# An antibody Fv against a Schistocerca replication protein A subunit-like protein

The target was the replication protein A 70 kDa DNA-binding subunit-like protein from Schistocerca, possibly a single domain of it.

Target sequence: MSTFPAAEYTPPQPKLKICPVAKLSPYREVWVIKARVENKTIQLISNQKGEWRLFSVKLVDESGEIKATAFNQVCDKFYGLITEGREYFISQCKLKPENKRYSEVNHDYQMTFTNQTIVIPVTSPGETFT

Starting Fv, numbered sequentially along each chain: VH: QVQLKQSDAELVKPGASVKISCKASGYTFTDYGMHWVKQKPEQGLDWIGYIDPDDGYTKYNEKFKDKVTLTADKSSSTASMHLNSLTSEDSAVYFCKRERRKLAYWGQGTTLTVSS VL: DILMTQSHKFMSTSVGDRVSITCKASQDIDLFLAWYQQKPGRSPKVLIYSADNRYTGVPDRFTGSGSGTDFTLTISNVQSEDLTDYFCQQDKTPPDTFGVGTKLELK

All structures and binding effects described here were computed, and none was measured.

## CDR-H3 and the surrounding loops

The first design carried heavy Arg101Lys and light Leu31Asn/Phe32Tyr/Asn53Glu. In the starting Fv, the initial reference, heavy Arg101 lay against target Asp108 and Tyr109, its backbone hydrogen-bonded to Asp108. Light Leu31 and Phe32 covered target Pro97, Phe32 also met Lys96 and Tyr109, and light Asn53 was peripheral.

The design ranked about level with the reference and was not kept. The pose shifted, and light Tyr32 hydrogen-bonded to target Gln110 and the Pro97 backbone, while heavy Lys101 retained only packing on target Asp108. Gains and losses may have cancelled.

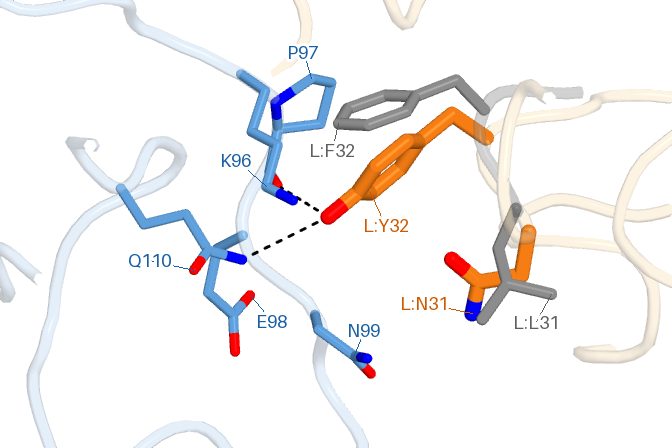
Light Phe32Tyr/Leu31Asn near target Lys96, Pro97 and Gln110, with the old binder laid onto the new pose, old side chains in gray, new ones in orange and target residues in blue. These views use one predicted model apiece and draw its polar contacts as dashes; the text goes by what most predictions agree on, which may be fewer bonds.

Next came heavy Asp31Tyr/His35Glu/Lys102Tyr with light Asn53Gln. Heavy His35 rested against target Tyr27, while the other three only grazed the target.

Predicted affinity was lower. Heavy Glu35 hydrogen-bonded to target Tyr27 and heavy Tyr102 leaned on target Lys100 and Asp108, so the contacts do not explain the drop. Stripping water from a carboxylate beside an aromatic ring is one possible cost.

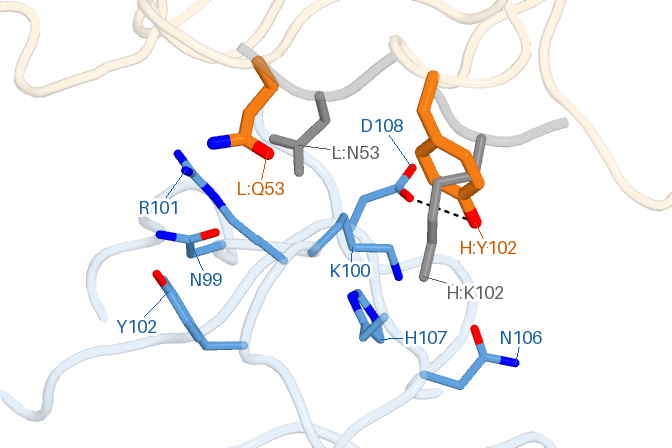
Heavy Lys102Tyr and light Asn53Gln near target Lys100, Arg101 and Asp108.

Heavy Asp52Tyr/Tyr57Gly changed two CDR-H2 residues. Asp52 formed salt bridges with target Lys23 and Arg28, and Tyr57 lay against Arg28 while hydrogen-bonding to the Glu29 backbone.

Computed binding went down sharply, and no reliable pose emerged. Removing both a countercharge and a supporting ring probably left target Arg28 poorly held.

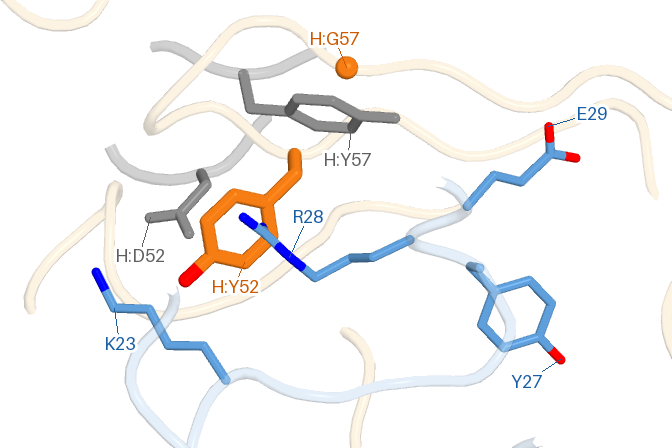
Heavy Asp52Tyr/Tyr57Gly with target Lys23, Arg28 and Glu29.

In heavy Tyr32His/Arg100His/Lys102Asn, the main contact at stake belonged to Arg100, which hydrogen-bonded to the target Ala22 backbone and touched Asp108. Heavy Tyr32 and Lys102 were marginal.

The predicted effect was neutral, and the reference stayed. The new residues made little or no contact, but heavy Arg101 gained a salt bridge to target Asp108 and a hydrogen bond to Asn106, which may have compensated.

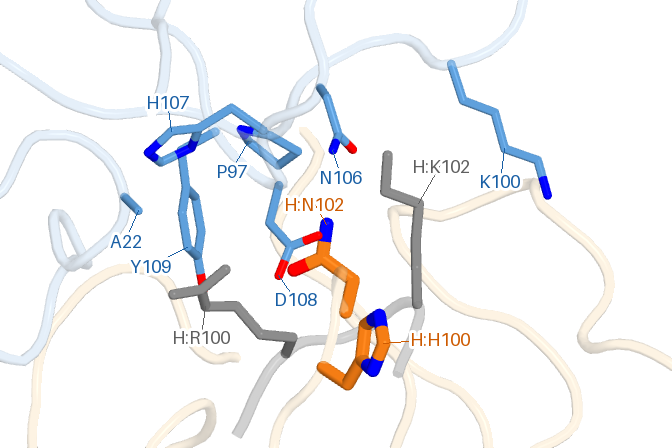
Heavy Arg100His/Lys102Asn near target Ala22, Asp108 and Tyr109.

## CDR-H2 and the light-chain rim

Heavy Asp52Glu/Tyr57Glu was combined with light Asn53Leu/Pro94Val. The heavy pair flanked target Arg28, light Pro94 sat against target Pro26 and Tyr27, and light Asn53 lay at the rim.

This design ranked worse. Both glutamates formed salt bridges with target Arg28, Glu52 still reached Lys23, and light Val94 kept the proline's partners. With so much preserved, the cause was unclear, though crowded negative charges or a less rigid CDR-L3 could have contributed.

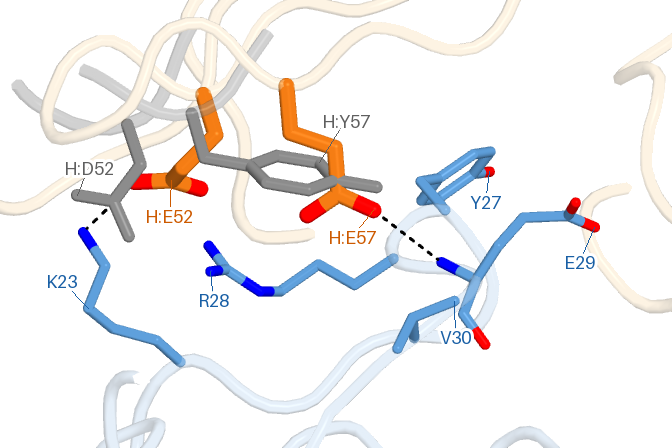
Heavy Tyr57Glu/Asp52Glu with target Lys23, Arg28 and Glu29.

Light Ser50Asn/Asn53Gln altered CDR-L2, where Ser50 brushed target Pro97 and Glu98, and Asn53 brushed target Lys100 and Arg101.

Predicted affinity was essentially unchanged. Both replacements stayed at the fringe, where swapping one neutral polar side chain for another probably mattered little.

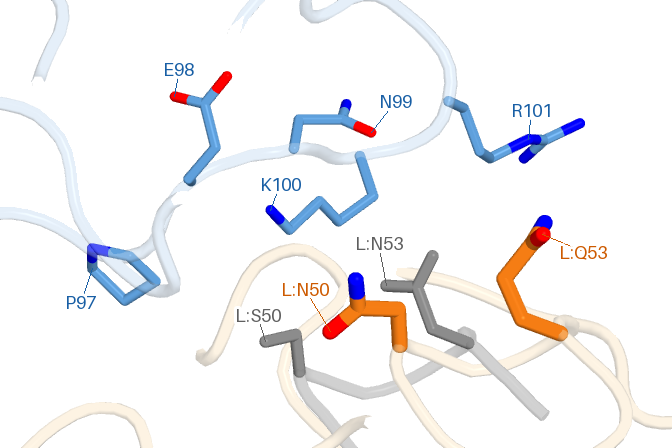
Light Asn53Gln/Ser50Asn near target Glu98, Lys100 and Arg101.

Heavy Thr30Trp/Tyr57Arg/Lys59Ala/Arg101His spanned all three heavy CDRs. The backbones of Thr30 and Arg101 hydrogen-bonded to target Lys23 and Asp108 respectively, Tyr57 supported target Arg28, and Lys59 paired with target Glu29.

The predicted effect was strongly negative, and the complex could not be modelled with confidence. A positive charge beside target Arg28 and the loss of Glu29's partner were plausible causes, but no mutation could be singled out.

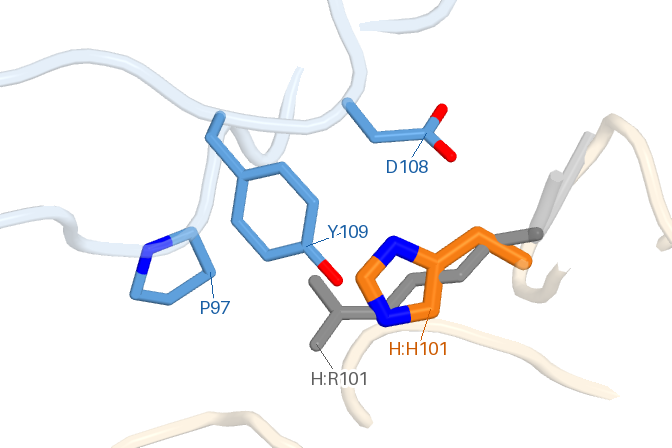
Heavy Arg101His near target Pro97, Asp108 and Tyr109, with the variant laid onto the earlier design's pose.

## Around target Tyr27 and Arg28

The next design was heavy Tyr50Trp/Ala104Asp. Tyr50 packed against target Tyr27, whereas Ala104 in CDR-H3 had no lasting contact.

Computed binding went up, and this design became the reference. Heavy Trp50 reached both target Tyr27 and Arg28, heavy Lys59 settled against Tyr27, and heavy Glu99 gained a hydrogen bond to target Ser25. The broad indole suits both an aromatic ring and a flat guanidinium group, making it the likelier contributor. Heavy Asp104 stayed off the target, although an indirect effect could not be excluded.

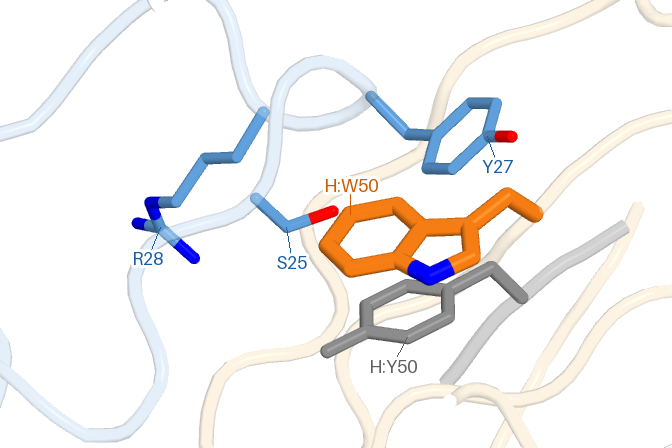
Heavy Tyr50Trp with target Ser25, Tyr27 and Arg28.

Heavy Asp55Asn/Tyr57Pro came with light Leu31Ser. In the new reference, heavy Asp55 formed a salt bridge with target Arg28, heavy Tyr57 lay against that arginine, and light Leu31 touched target Asn99.

The ranking hardly moved, and the mutations were dropped. Heavy Asn55 lost the salt bridge, while heavy Pro57 and light Ser31 only skimmed the target. Those contacts were apparently dispensable here, perhaps because heavy Trp50 and Asp52 still held target Arg28.

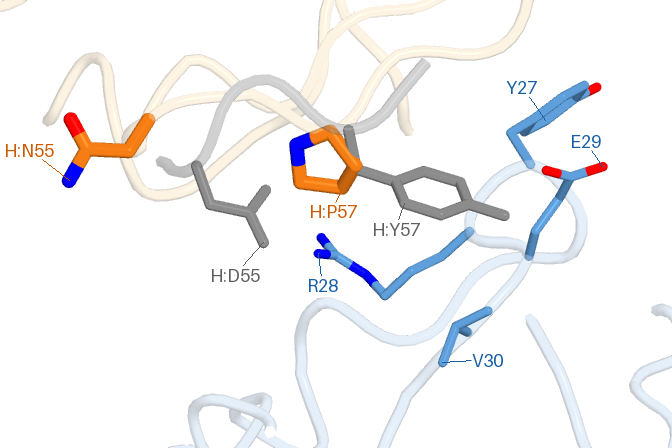
Heavy Tyr57Pro/Asp55Asn near target Tyr27, Arg28 and Glu29.

Heavy Tyr57Gly/Arg101Ser with light Pro94Tyr changed residues that contacted target Arg28, Asp108 and Tyr27, respectively.

Predicted affinity was much lower. Heavy Gly57 and light Tyr94 made no stable contact, and heavy Ser101 lost the backbone hydrogen bond to target Asp108. Weakening three places at once probably did the damage, and glycine may also have loosened CDR-H2 in a way that proline had not.

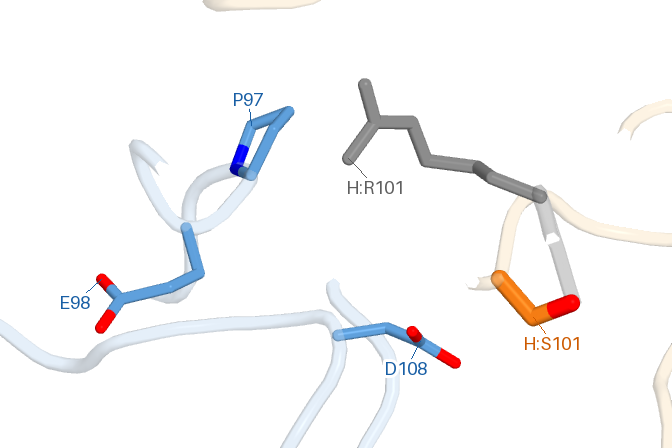
Heavy Arg101Ser near target Pro97, Glu98 and Asp108.

In heavy Tyr57Phe/Lys59Arg, the original tyrosine lay on target Arg28, and the lysine touched target Tyr27 and paired with Glu29.

Computed binding held steady, leaving the reference in place. Phe57 and Arg59 reproduced those contacts, suggesting that the tyrosine hydroxyl added little and that either positive residue could serve target Glu29.

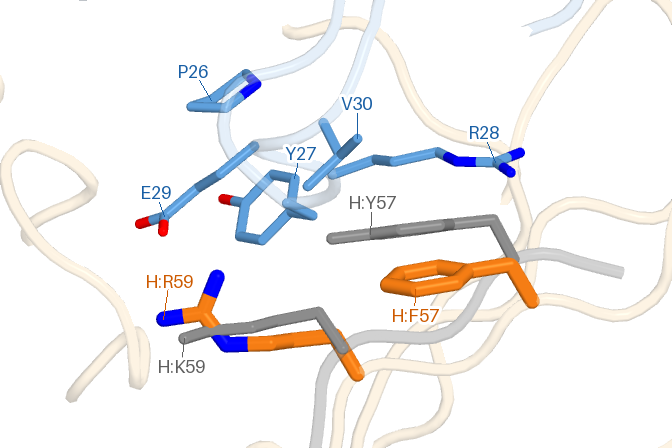
Heavy Lys59Arg/Tyr57Phe with target Tyr27, Arg28 and Glu29.

Heavy Asp52Ser/Tyr57Leu was paired with light Leu31Val. Heavy Asp52 bridged target Lys23 and Arg28, heavy Tyr57 covered Arg28, and light Leu31 met target Asn99.

The predicted effect was negative. Heavy Leu57 and light Val31 preserved their packing, but heavy Ser52 offered only a hydrogen bond to target Arg28. The missing charge was the likeliest cause, even though heavy Asp54 switched from target Lys17 to Lys23.

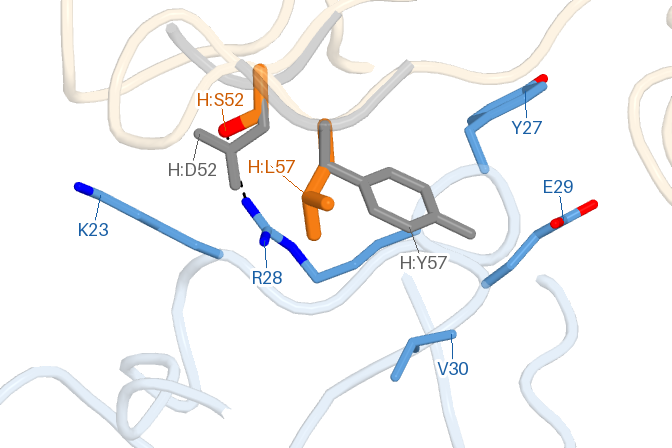
Heavy Tyr57Leu/Asp52Ser with target Lys23, Arg28 and Glu29.

## CDR-L3, CDR-H2 and their neighbours

Light Asn53Thr/Lys92Ser/Thr93Glu involved residues with modest roles. Asn53 touched target Arg101, Lys92 grazed target Pro97, and Thr93 had no steady partner.

The design ranked better and became the reference. Light Glu93 formed a salt bridge with target Lys94, Ser92 made no lasting contact, and Thr53 stayed on target Arg101. Heavy Glu99 and Arg100 also gained contacts with target Tyr109. Trading a positive charge for a negative one probably suited the strand bearing target Lys94 and Lys96, though the mutations were not tested separately.

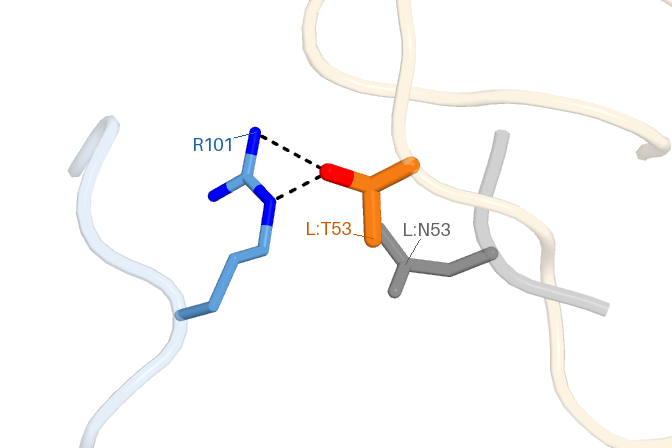
Light Asn53Thr beside target Arg101.

Heavy Asp52Asn/Tyr57Arg replaced the aspartate pairing with target Lys23 and Arg28, and the tyrosine contacting Arg28 and the Glu29 backbone.

Computed binding fell steeply. Heavy Asn52 scarcely reached target Arg28, and heavy Arg57 rested on target Val30 instead. A new salt bridge from heavy Asp31 to target Lys23 did not make up for this. Removing an acid while adding a base probably made the loop a poor match for Arg28.

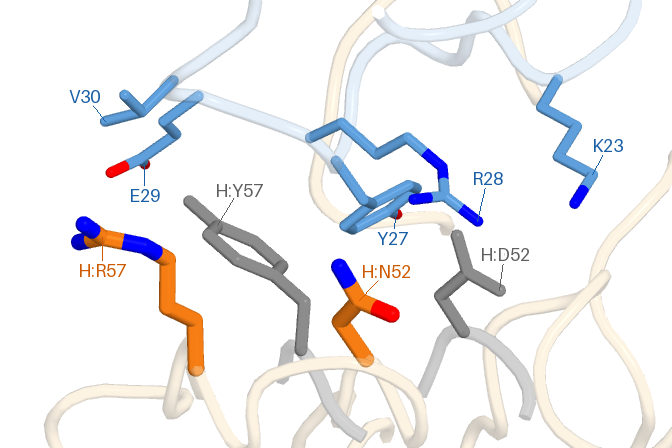
Heavy Tyr57Arg/Asp52Asn with target Lys23, Arg28 and Val30.

Heavy Asp54Ser/Asp55His was joined by light Pro94Val. Heavy Asp54 lay loosely near target Lys17 and Lys23, heavy Asp55 paired with target Arg28, and light Pro94 touched target Tyr27.

The design ranked far worse. Heavy His55 hydrogen-bonded to target Arg28 and light Val94 met target Pro26 and Tyr27, but the unchanged heavy Asp52 lost its salt bridge to Arg28. Since losing Asp55 had been tolerated earlier, the wider loss of charge pairing, or the valine, seemed a likelier explanation.

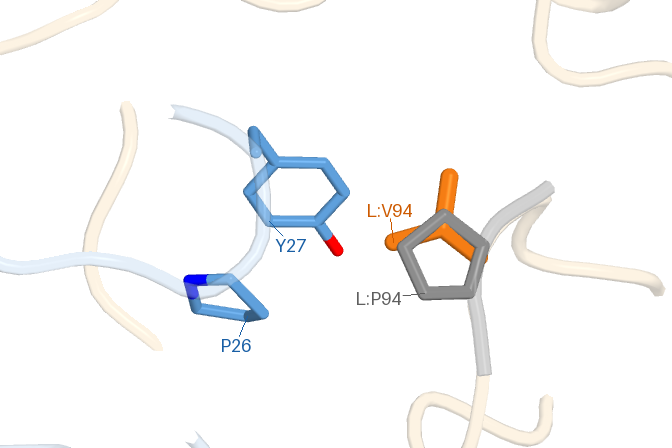
Light Pro94Val with target Pro26 and Tyr27.

Light Tyr49Pro/Asp96Tyr changed a framework residue without steady target contact and a CDR-L3 aspartate that touched and hydrogen-bonded to target Tyr27.

Predicted affinity was far lower. Light Tyr96 still lay against target Tyr27 but lost the hydrogen bond, and Pro49 remained off the target. Either that lost bond or a framework distorted by proline could have been responsible.

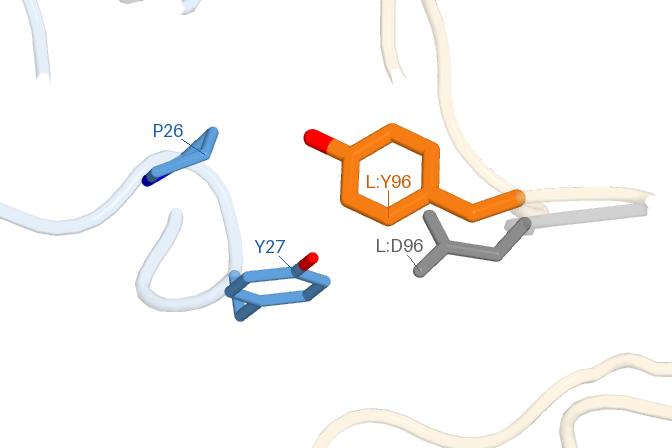
Light Asp96Tyr with target Pro26 and Tyr27.

Heavy Tyr57Thr/Lys59Arg was combined with light Phe32His/Asp52Thr. Heavy Tyr57 contacted target Arg28 and the Glu29 backbone, and heavy Lys59 touched target Tyr27 and paired with Glu29. Light Phe32 covered target Lys96, Pro97 and Asn99, while light Asp52 brushed target Arg101.

The predicted effect was positive, making this the new reference. Heavy Thr57 hydrogen-bonded to target Arg28, and heavy Arg59 added a bond to the target Pro26 backbone while keeping the lysine's contacts. Light His32 stayed on target Lys96 and Pro97, and light Thr52 made no stable contact. Light Asp91 and Ser92 also engaged target Pro97 and Lys96, respectively. The added hydrogen bonds may have helped, but Lys59Arg had been neutral alongside Phe57, so credit belonged to the combination.

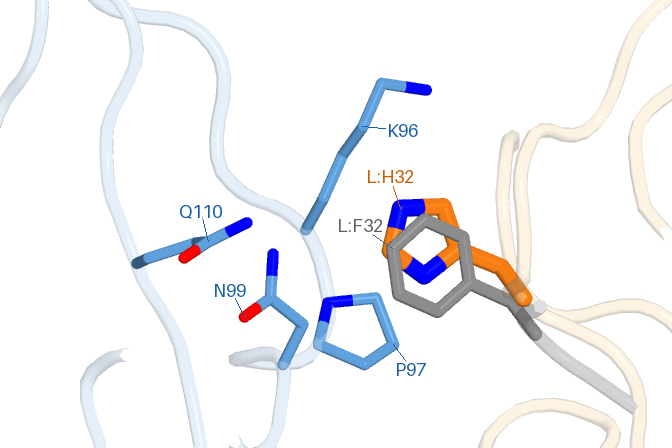
Light Phe32His with target Lys96, Pro97 and Asn99.

## The whole interface

That design was the best overall, ranking far above the start with a confidently predicted interface. It carried heavy Tyr50Trp/Tyr57Thr/Lys59Arg/Ala104Asp and light Phe32His/Asp52Thr/Asn53Thr/Lys92Ser/Thr93Glu.

Final Fv: VH: QVQLKQSDAELVKPGASVKISCKASGYTFTDYGMHWVKQKPEQGLDWIGWIDPDDGTTRYNEKFKDKVTLTADKSSSTASMHLNSLTSEDSAVYFCKRERRKLDYWGQGTTLTVSS VL: DILMTQSHKFMSTSVGDRVSITCKASQDIDLHLAWYQQKPGRSPKVLIYSATTRYTGVPDRFTGSGSGTDFTLTISNVQSEDLTDYFCQQDSEPPDTFGVGTKLELK

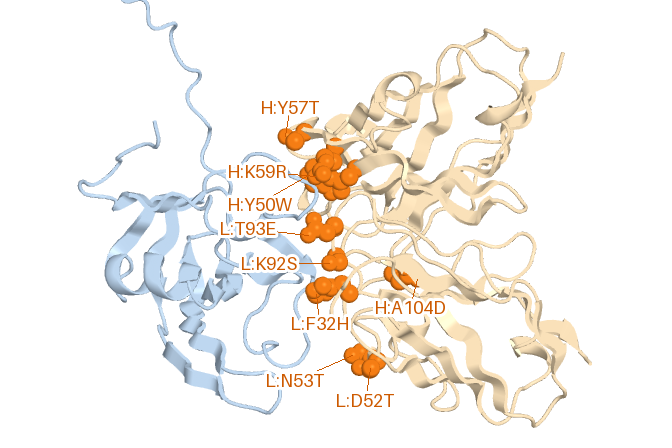
The final complex, with the target in pale blue, the binder in pale orange and side chains that differ from the start as orange spheres.

The predictions favored enclosing target Tyr27 with heavy His35, Trp47 and Trp50 and light Pro94, with light Asp96 supplying a hydrogen bond. Beside it, target Lys23 and Arg28 were best served by an acidic CDR-H2, especially heavy Asp52. Every design replacing that aspartate ranked worse, although each also changed heavy position 57. That position accepted tyrosine, phenylalanine, proline or threonine, while target Glu29 suited lysine or arginine at heavy position 59.

Elsewhere, the predictions favored light Glu93 and Ser92 facing target Lys94 and Lys96, and a ring at light position 32 over target Pro97. Heavy Glu99 and Arg100 engaged target Tyr109, Arg100 also paired with Asp108, and heavy Lys102 paired with target Glu98.

Judging from combined mutations, the changes to avoid were glycine or arginine at heavy position 57, stripping several acids from CDR-H2, losing the positive charge at heavy position 59 or 101, and replacing heavy His35, light Pro94 or light Asp96.